# Side-chain changes in a nanobody against a CopY family regulator

The target was a CopY family transcriptional regulator from Bacillota.

Target sequence: MKRLPDAEFEIMKAVWKSQPPVSTNEIIAMLDSDKHWKPQTVLTLLVRLIERDFLTSEKVGRERTYTPLITEEMYLQSETEQFLGKHYNNSLVGLVNTLYKGGDISDEDIDDLKDWLSKRE

Starting nanobody, numbered sequentially rather than by an antibody scheme: QVQLVESGGGLVQAGGSLRLSCTASGRNFIPAGMAWFRQAPGKERDRVSAINYEGTYIWYHDSVKGRFTISRDNAKNTVYLQMNSLKPEDTAVYYCAALVLDPGGGGEFHKYWGQGTQVTVSS

Modelled complex:
Amino acid sequence: MKRLPDAEFEIMKAVWKSQPPVSTNEIIAMLDSDKHWKPQTVLTLLVRLIERDFLTSEKVGRERTYTPLITEEMYLQSETEQFLGKHYNNSLVGLVNTLYKGGDISDEDIDDLKDWLSKRE
Amino acid sequence: QVQLVESGGGLVQAGGSLRLSCTASGRNFIPAGMAWFRQAPGKERDRVSAINYEGTYIWYHDSVKGRFTISRDNAKNTVYLQMNSLKPEDTAVYYCAALVLDPGGGGEFHKYWGQGTQVTVSS
């Protein structure tokens, strides 16, 4: 499966930052208010995430709660691998160079990377 | 490719117990989420229970809560469903499913199904 559409990813971020199982209302409360989330839209996206097996749900009385089946760490591993493959032909050096040229890598970041590399030998 | 193989099904009297197992095999894979589904004759396939890789996210359908317990052994890539206090309405083919982080798919998630194991609960 390809990476999640942005709206579905925002739902998953809310779920991962909560204490699952979480209710629909709790999810809505955690979502970015700047995006003007409609409750019906949130419910539709939750159904899609269940169909993808990223979430499961339980109805307790009148309330439905949601539990994730994957961690944010595993999702980000998947997305990072797909991004690197698609845009950098699996070149880590290519990605680092882009970040360096963009000014997103500090001298401290470079020193940390050097230290990390030296420990692998 | 990943293969899922279920075992532990059979015939049992009401009130009895069964333990289902499902083992995932393949190359360079992580079974991130695993689940049990069941399908009774003439009905749609329903999710029964689910568990994430770490065992920190666990879910049960209301109809089995308190009677069924899901667990996993990551060293064996195996998920279990302990089914206690079985009822005739639990009769179904039980399917194992896995959401797998698959290196062969370029880091994508892939969904795999087992072939199912029959559970029959007599009254």
């Amino acid at each position: 499966m390809k990476r999640l559409p942005d709206a579905e990813f925002e739902i998953m971020k809310a779920v991962w930052k909560s204490q699952p199982p979480v209710s629909t209302n709790e999810i809505i409360a955690m979502l970015d208010s700047d995006k003007h989330w409609k409750p019906q839209t949130v419910l539709t996206l939750l159904v899609r995430l269940i169909e993808r097996d990223f979430l499961t749900s339980e109805k307790v009385g009148r309330e439905r709660t949601y539990t994730p089946l994957i961690t944010e760490e595993m999702y980000l591993q998947s997305e990072t691998e797909q991004f690197l493959g698609k845009h950098y032909n699996n070149s880590l050096v290519g990605l680092v160079n882009t970040l360096y040229k963009g000014g997103d890598i500090s001298d401290e970041d470079i020193d940390d990377l050097k230290d990390w590399l030296s420990k692998r030998e | 490719q990943v293969q899922l193989v279920e075992s532990g099904g059979g015939l049992v009297q009401a009130g009895g117990s069964l333990r289902l197992s499902c083992t995932a095999s393949g190359r360079n894979f992580i079974p991130a989420g695993m689940a049990w589904f069941r399908q009774a004759p003439g009905k749609e396939r329903d999710r029964v229970s689910a568990i994430n890789y770490e065992g920190t996210y666990i879910w049960y359908h209301d109809s089995v809560k308190g009677r069924f317990t899901i667990s996993r052994d990551n060293a064996k890539n195996t998920v279990y469903l302990q089914m206690n206090s079985l009822k005739p309405e639990d009769t179904a083919v039980y399917y194992c499913a896995a959401l797998v982080l698959d290196p062969g798919g370029g880091g994508e998630f892939h969904k795999y199904w087992g072939q199912g194991t029959q559970v029959t609960v007599s009254s």

All structures and binding effects here were computed, not measured, and may be mistaken.

## 1. Y to E at position 57

Binder Y57, in CDR2, packed against target P20, P68 and T71. With glutamate there, the design came out behind the starting sequence in the prediction and was discarded. The variant could not be placed reliably on the target. Prolines offer a nonpolar surface that suits an aromatic ring, and a flexible, charged side chain probably covered it poorly.

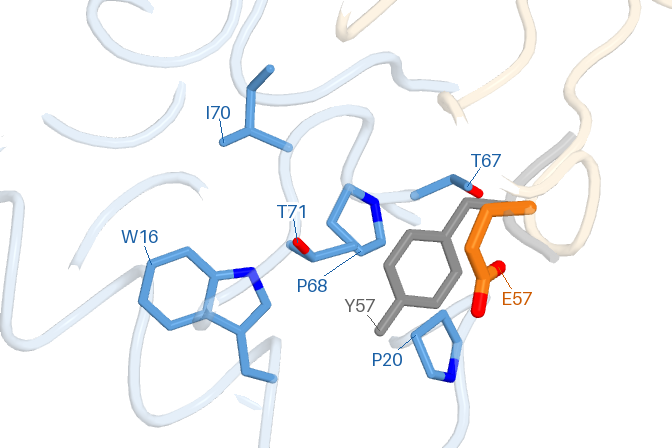
Y to E at binder position 57 near target P20, P68 and T71, with the old side chain gray, the new one orange and target residues blue. Throughout, dashed lines are the polar contacts of just the one model drawn; the text goes by what most predictions agree on, which may be fewer bonds.

## 2. F to Y at position 109

Binder F109, in CDR3, lay against target F54, I70, M74, Y75 and S78, and its backbone hydrogen-bonded to that of target M1. The calculation strongly disfavored tyrosine, and phenylalanine stayed. No dependable binding geometry emerged. Since the change added only a hydroxyl, this largely hydrophobic pocket may have lacked either room or a polar partner for it.

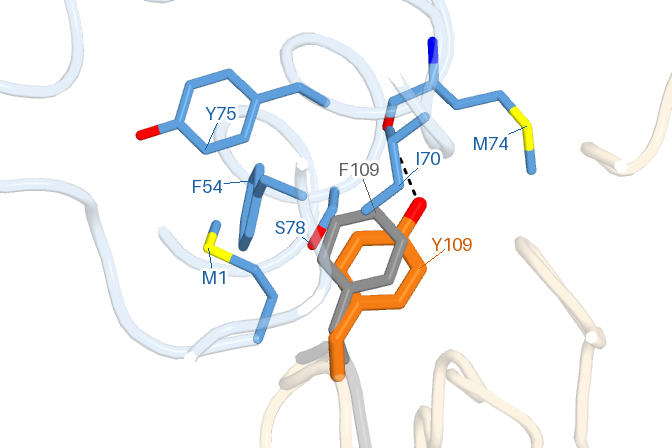
F to Y at binder position 109, with target M1, F54, I70, M74, Y75 and S78.

## 3. G to Q at position 107

The backbone of binder G107, in CDR3, formed hydrogen bonds to target S78 and Q82. Glutamine was predicted to weaken binding greatly and was not kept. The position of the bound nanobody became uncertain. Glycine allows close approach and unusual backbone angles, either of which the loop may have needed to reach this target helix.

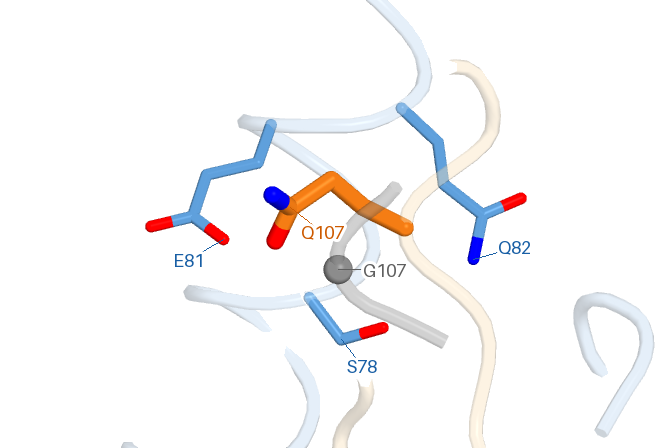
G to Q at binder position 107, with target S78, E81 and Q82.

## 4. A to S at position 50

Binder A50, in CDR2, only grazed target T56 and L69. Serine came out ahead in the prediction, and this design became the current lead.

S50 touched the same residues just as lightly. Elsewhere, binder E54 gained a hydrogen bond to target T71 and binder L99 packed on target L69, while binder W59 lost its packing on target S57. The benefit may have come from a small resettling of the interface, as the serine's own contacts did not explain it.

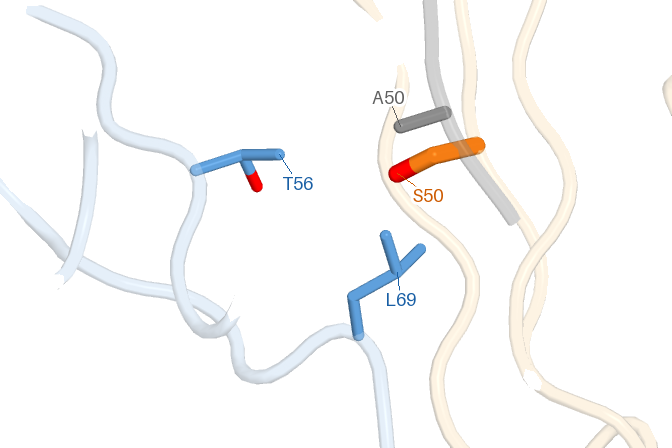
A to S at binder position 50, with target T56 and L69.

## 5. A to M at position 35

Binder A35, in CDR1, had no persistent contact with the target. The change to methionine was predicted to stabilize the complex, and it joined S50 in the current lead. M35 packed against target L69. Its longer, flexible side chain probably bridged a gap that alanine could not, burying more nonpolar surface.

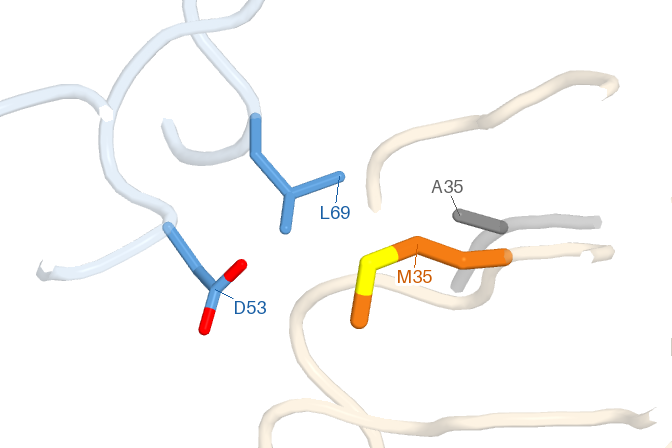
A to M at binder position 35, with target D53 and L69.

## 6. I to T at position 51 and Y to R at position 57

Both changes fell in CDR2. Binder I51 brushed target L69, while Y57 now packed on target W16, P20, P68, I70 and T71. The pair fell far behind the current lead in the prediction and was dropped.

The calculation found no convincing arrangement of the complex. Putting a charge in place of the ring was a plausible cause, as in step 1, but threonine could also have disturbed the support beneath the loop. The effects could not be separated.

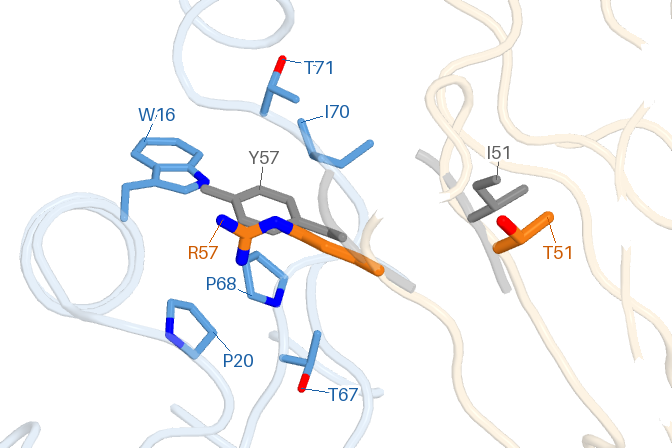
I to T at binder position 51 and Y to R at position 57, with target W16, P20, P68, I70 and T71.

## 7. H to D at position 110

Binder H110, in CDR3, made no steady contact with the target. Aspartate left predicted binding essentially unchanged, so the current lead retained histidine. D110 only skimmed target M1, which suggested that this side chain contributed little to the interface.

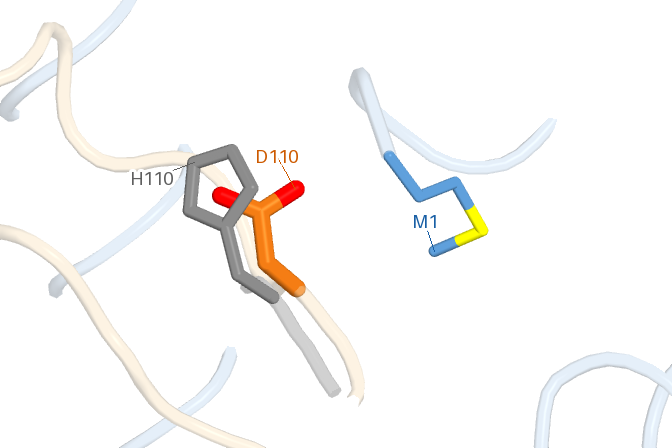
H to D at binder position 110, with target M1.

## 8. L to H at position 101 and E to T at position 108

In CDR3, binder L101 packed on target M74, Q77 and S78. Binder E108 lay against target M1 and Q82 and hydrogen-bonded to the M1 backbone. Together, the changes were predicted to destabilize the complex, and neither was adopted.

H101 kept the packing on S78 and added a hydrogen bond to target E81, but no longer packed on M74 or Q77. The shorter T108 lost the hydrogen bond to M1 and made only glancing contacts. The new bond apparently did not repay these losses, although neither change was tested alone.

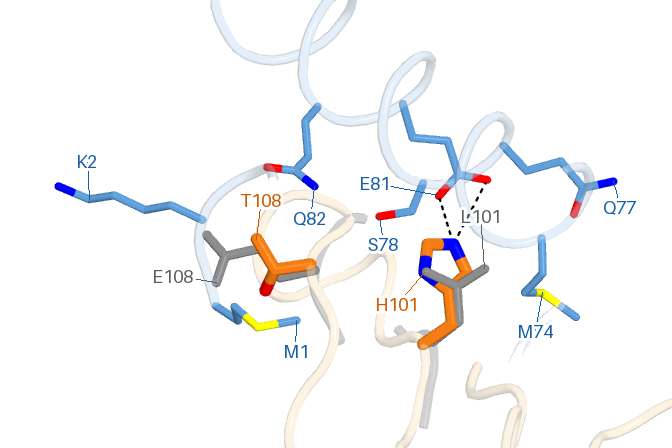
L to H at binder position 101 and E to T at position 108, with target M1, M74, Q77, S78, E81 and Q82.

## 9. N to Y at position 52 and T to N at position 56

Binder N52 lightly touched target L69, I70 and T71, and binder T56, also in CDR2, grazed T71. This combination was heavily disfavored by the calculation, and the current lead stood. No reliable bound structure was obtained. Tyrosine may have been too bulky so close to the target loop, though N56 could have contributed.

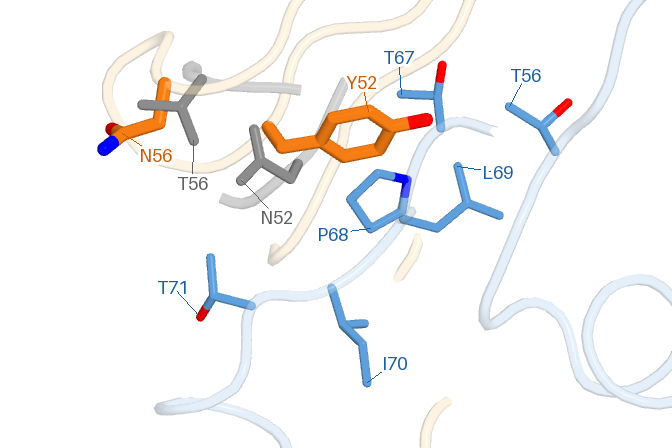
N to Y at binder position 52 and T to N at position 56, with target L69, I70 and T71.

## 10. F to L at position 109

In the current lead, binder F109 packed on target M1, F54, I70, M74, Y75 and S78. Leucine was predicted to weaken binding and was set aside.

L109 preserved the backbone hydrogen bond to M1 but packed only on M1 and S78, and binder G107 lost its hydrogen bond to target Q82. The smaller side chain probably underfilled the pocket. Taken with step 2, this suggested a site that preferred a nonpolar group the size of phenylalanine.

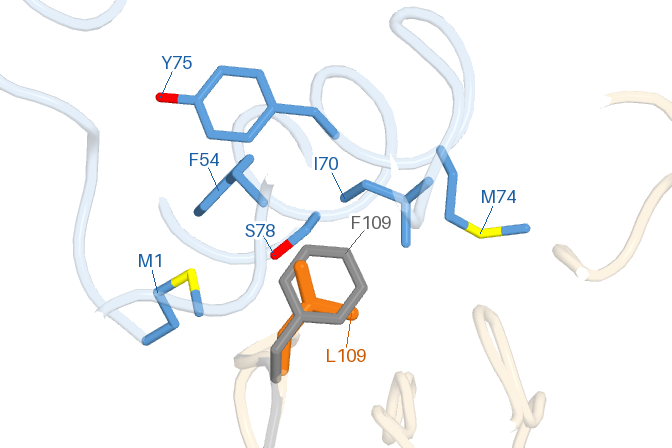
F to L at binder position 109, with target M1, F54, I70, M74, Y75 and S78.

## 11. Y to F at position 53

Binder Y53, in CDR2, rested against target M74. The prediction came out about level with phenylalanine in its place, and tyrosine was retained. F53 packed on the same methionine, so the hydroxyl appeared dispensable for this contact.

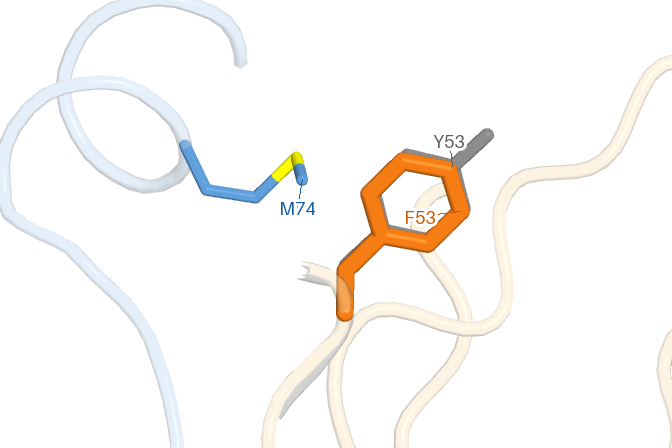
Y to F at binder position 53, with target M74.

## 12. E to F at position 54

Binder E54, in CDR2, hydrogen-bonded to target T71 but sat near the like charge of target E73. The calculation disfavored phenylalanine, and the current lead kept glutamate.

The new ring packed on T71 without a hydrogen bond. Binder L99 gained packing on target I70, but binder Y57 lost its own there, and binder L101 came away from target M74. These losses probably outweighed any relief of charge repulsion.

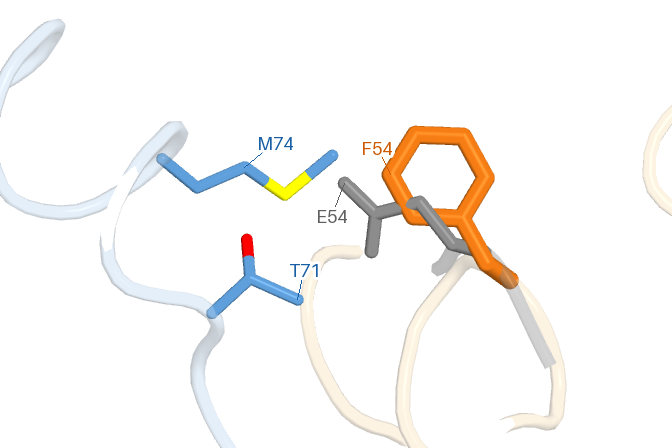
E to F at binder position 54, with target T71 and M74.

## 13. Y to W at position 57

Binder Y57 covered target W16, P20, P68, I70 and T71. Tryptophan came out behind in the prediction and was not carried forward.

W57 kept this packing except on I70. Binder W59 gained a hydrogen bond to the backbone of target S57, but binder I30 and L101 both lost their packing on target M74. The larger ring may have shifted the nanobody, suggesting that shape mattered here as well as aromatic character.

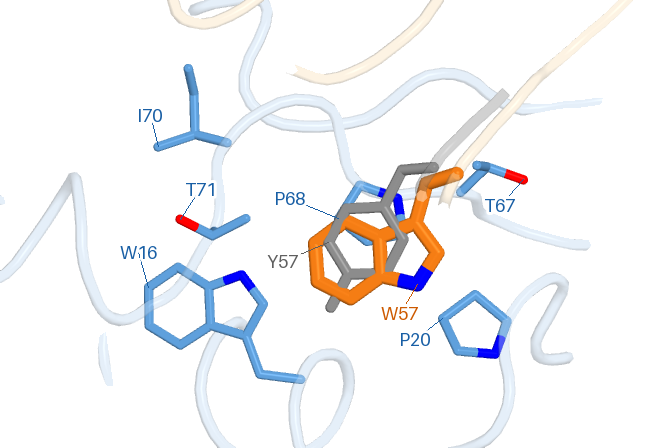
Y to W at binder position 57, with target W16, P20, P68, I70 and T71.

## 14. S to Q at position 50 and N to Y at position 52

Binder S50 made light contact with target T56 and L69, and binder N52 with target L69, I70 and T71. Enlarging both was predicted to destabilize the complex severely, so the current lead was unchanged.

The variant had no well-defined placement on the target. Y52 was shared with step 9, which made crowding at that position a reasonable suspicion. It was never tested alone, however, and Q50 may also have been too large.

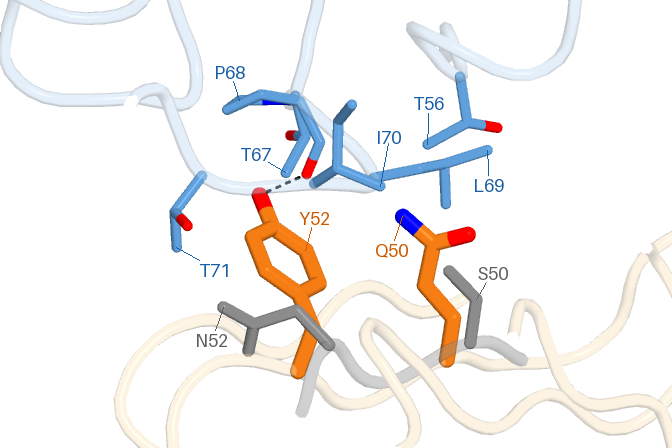
S to Q at binder position 50 and N to Y at position 52, with target T56, L69, I70 and T71.

## 15. P to R at position 103 and F to L at position 109

In CDR3, binder P103 barely reached target E81, while F109 occupied the pocket around target F54, I70, M74 and Y75. The two changes together were predicted to strengthen binding, and both entered the current lead.

R103 formed a salt bridge with E81. L109 kept the backbone hydrogen bond to target M1 and packed on target F54 and S78, while binder L101 lost its packing on target M74. Because leucine alone had been disfavored on the same background in step 10, the gain most likely came from arginine reaching the acidic side chain. R103 was not tested alongside F109.

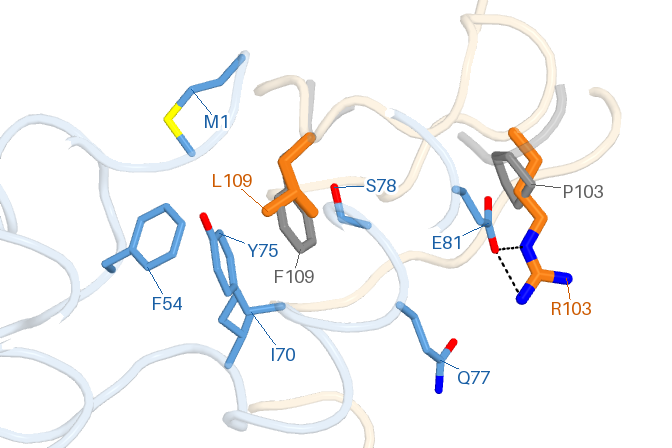
P to R at binder position 103 and F to L at position 109, with target F54, I70, Y75, S78 and E81.

## The best design and the target's preferences

The best design came from step 15 and carried A to M at position 35, A to S at 50, P to R at 103 and F to L at 109. It came out far ahead of the start in the prediction, with moderate confidence in the modelled interface.

Final sequence: QVQLVESGGGLVQAGGSLRLSCTASGRNFIPAGMMWFRQAPGKERDRVSSINYEGTYIWYHDSVKGRFTISRDNAKNTVYLQMNSLKPEDTAVYYCAALVLDRGGGGELHKYWGQGTQVTVSS

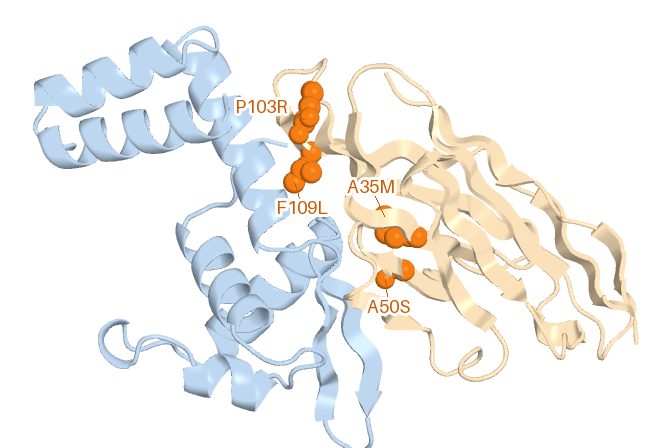
The final complex, with the target pale blue, the binder pale orange and side chains that differ from the start as orange spheres.

The predictions favored nonpolar cover for the target's hydrophobic surface. Binder M35 and L99 met target L69, while binder I30, A32 and an aromatic ring at 53 met target M74. Tyrosine was the preferred residue of those tried at binder position 57, against the patch around target P20 and P68. At binder position 109, phenylalanine was favored in single changes, although leucine was tolerated alongside R103.

Polar partners completed the modelled interface. Binder R103 paired with target E81, and the untested binder R47 and K111 paired with target D53, as did binder K65 with target E58. Hydrogen bonds linked binder E54 to target T71, binder G107 to target S78, and binder E108 and L109 to the target M1 backbone.

The calculations argued against glutamate or tryptophan at binder position 57, phenylalanine at 54, tyrosine at 109 and glutamine in place of G107. Less certainly, since the evidence came from paired changes, they also disfavored bulky residues at 50 and 52.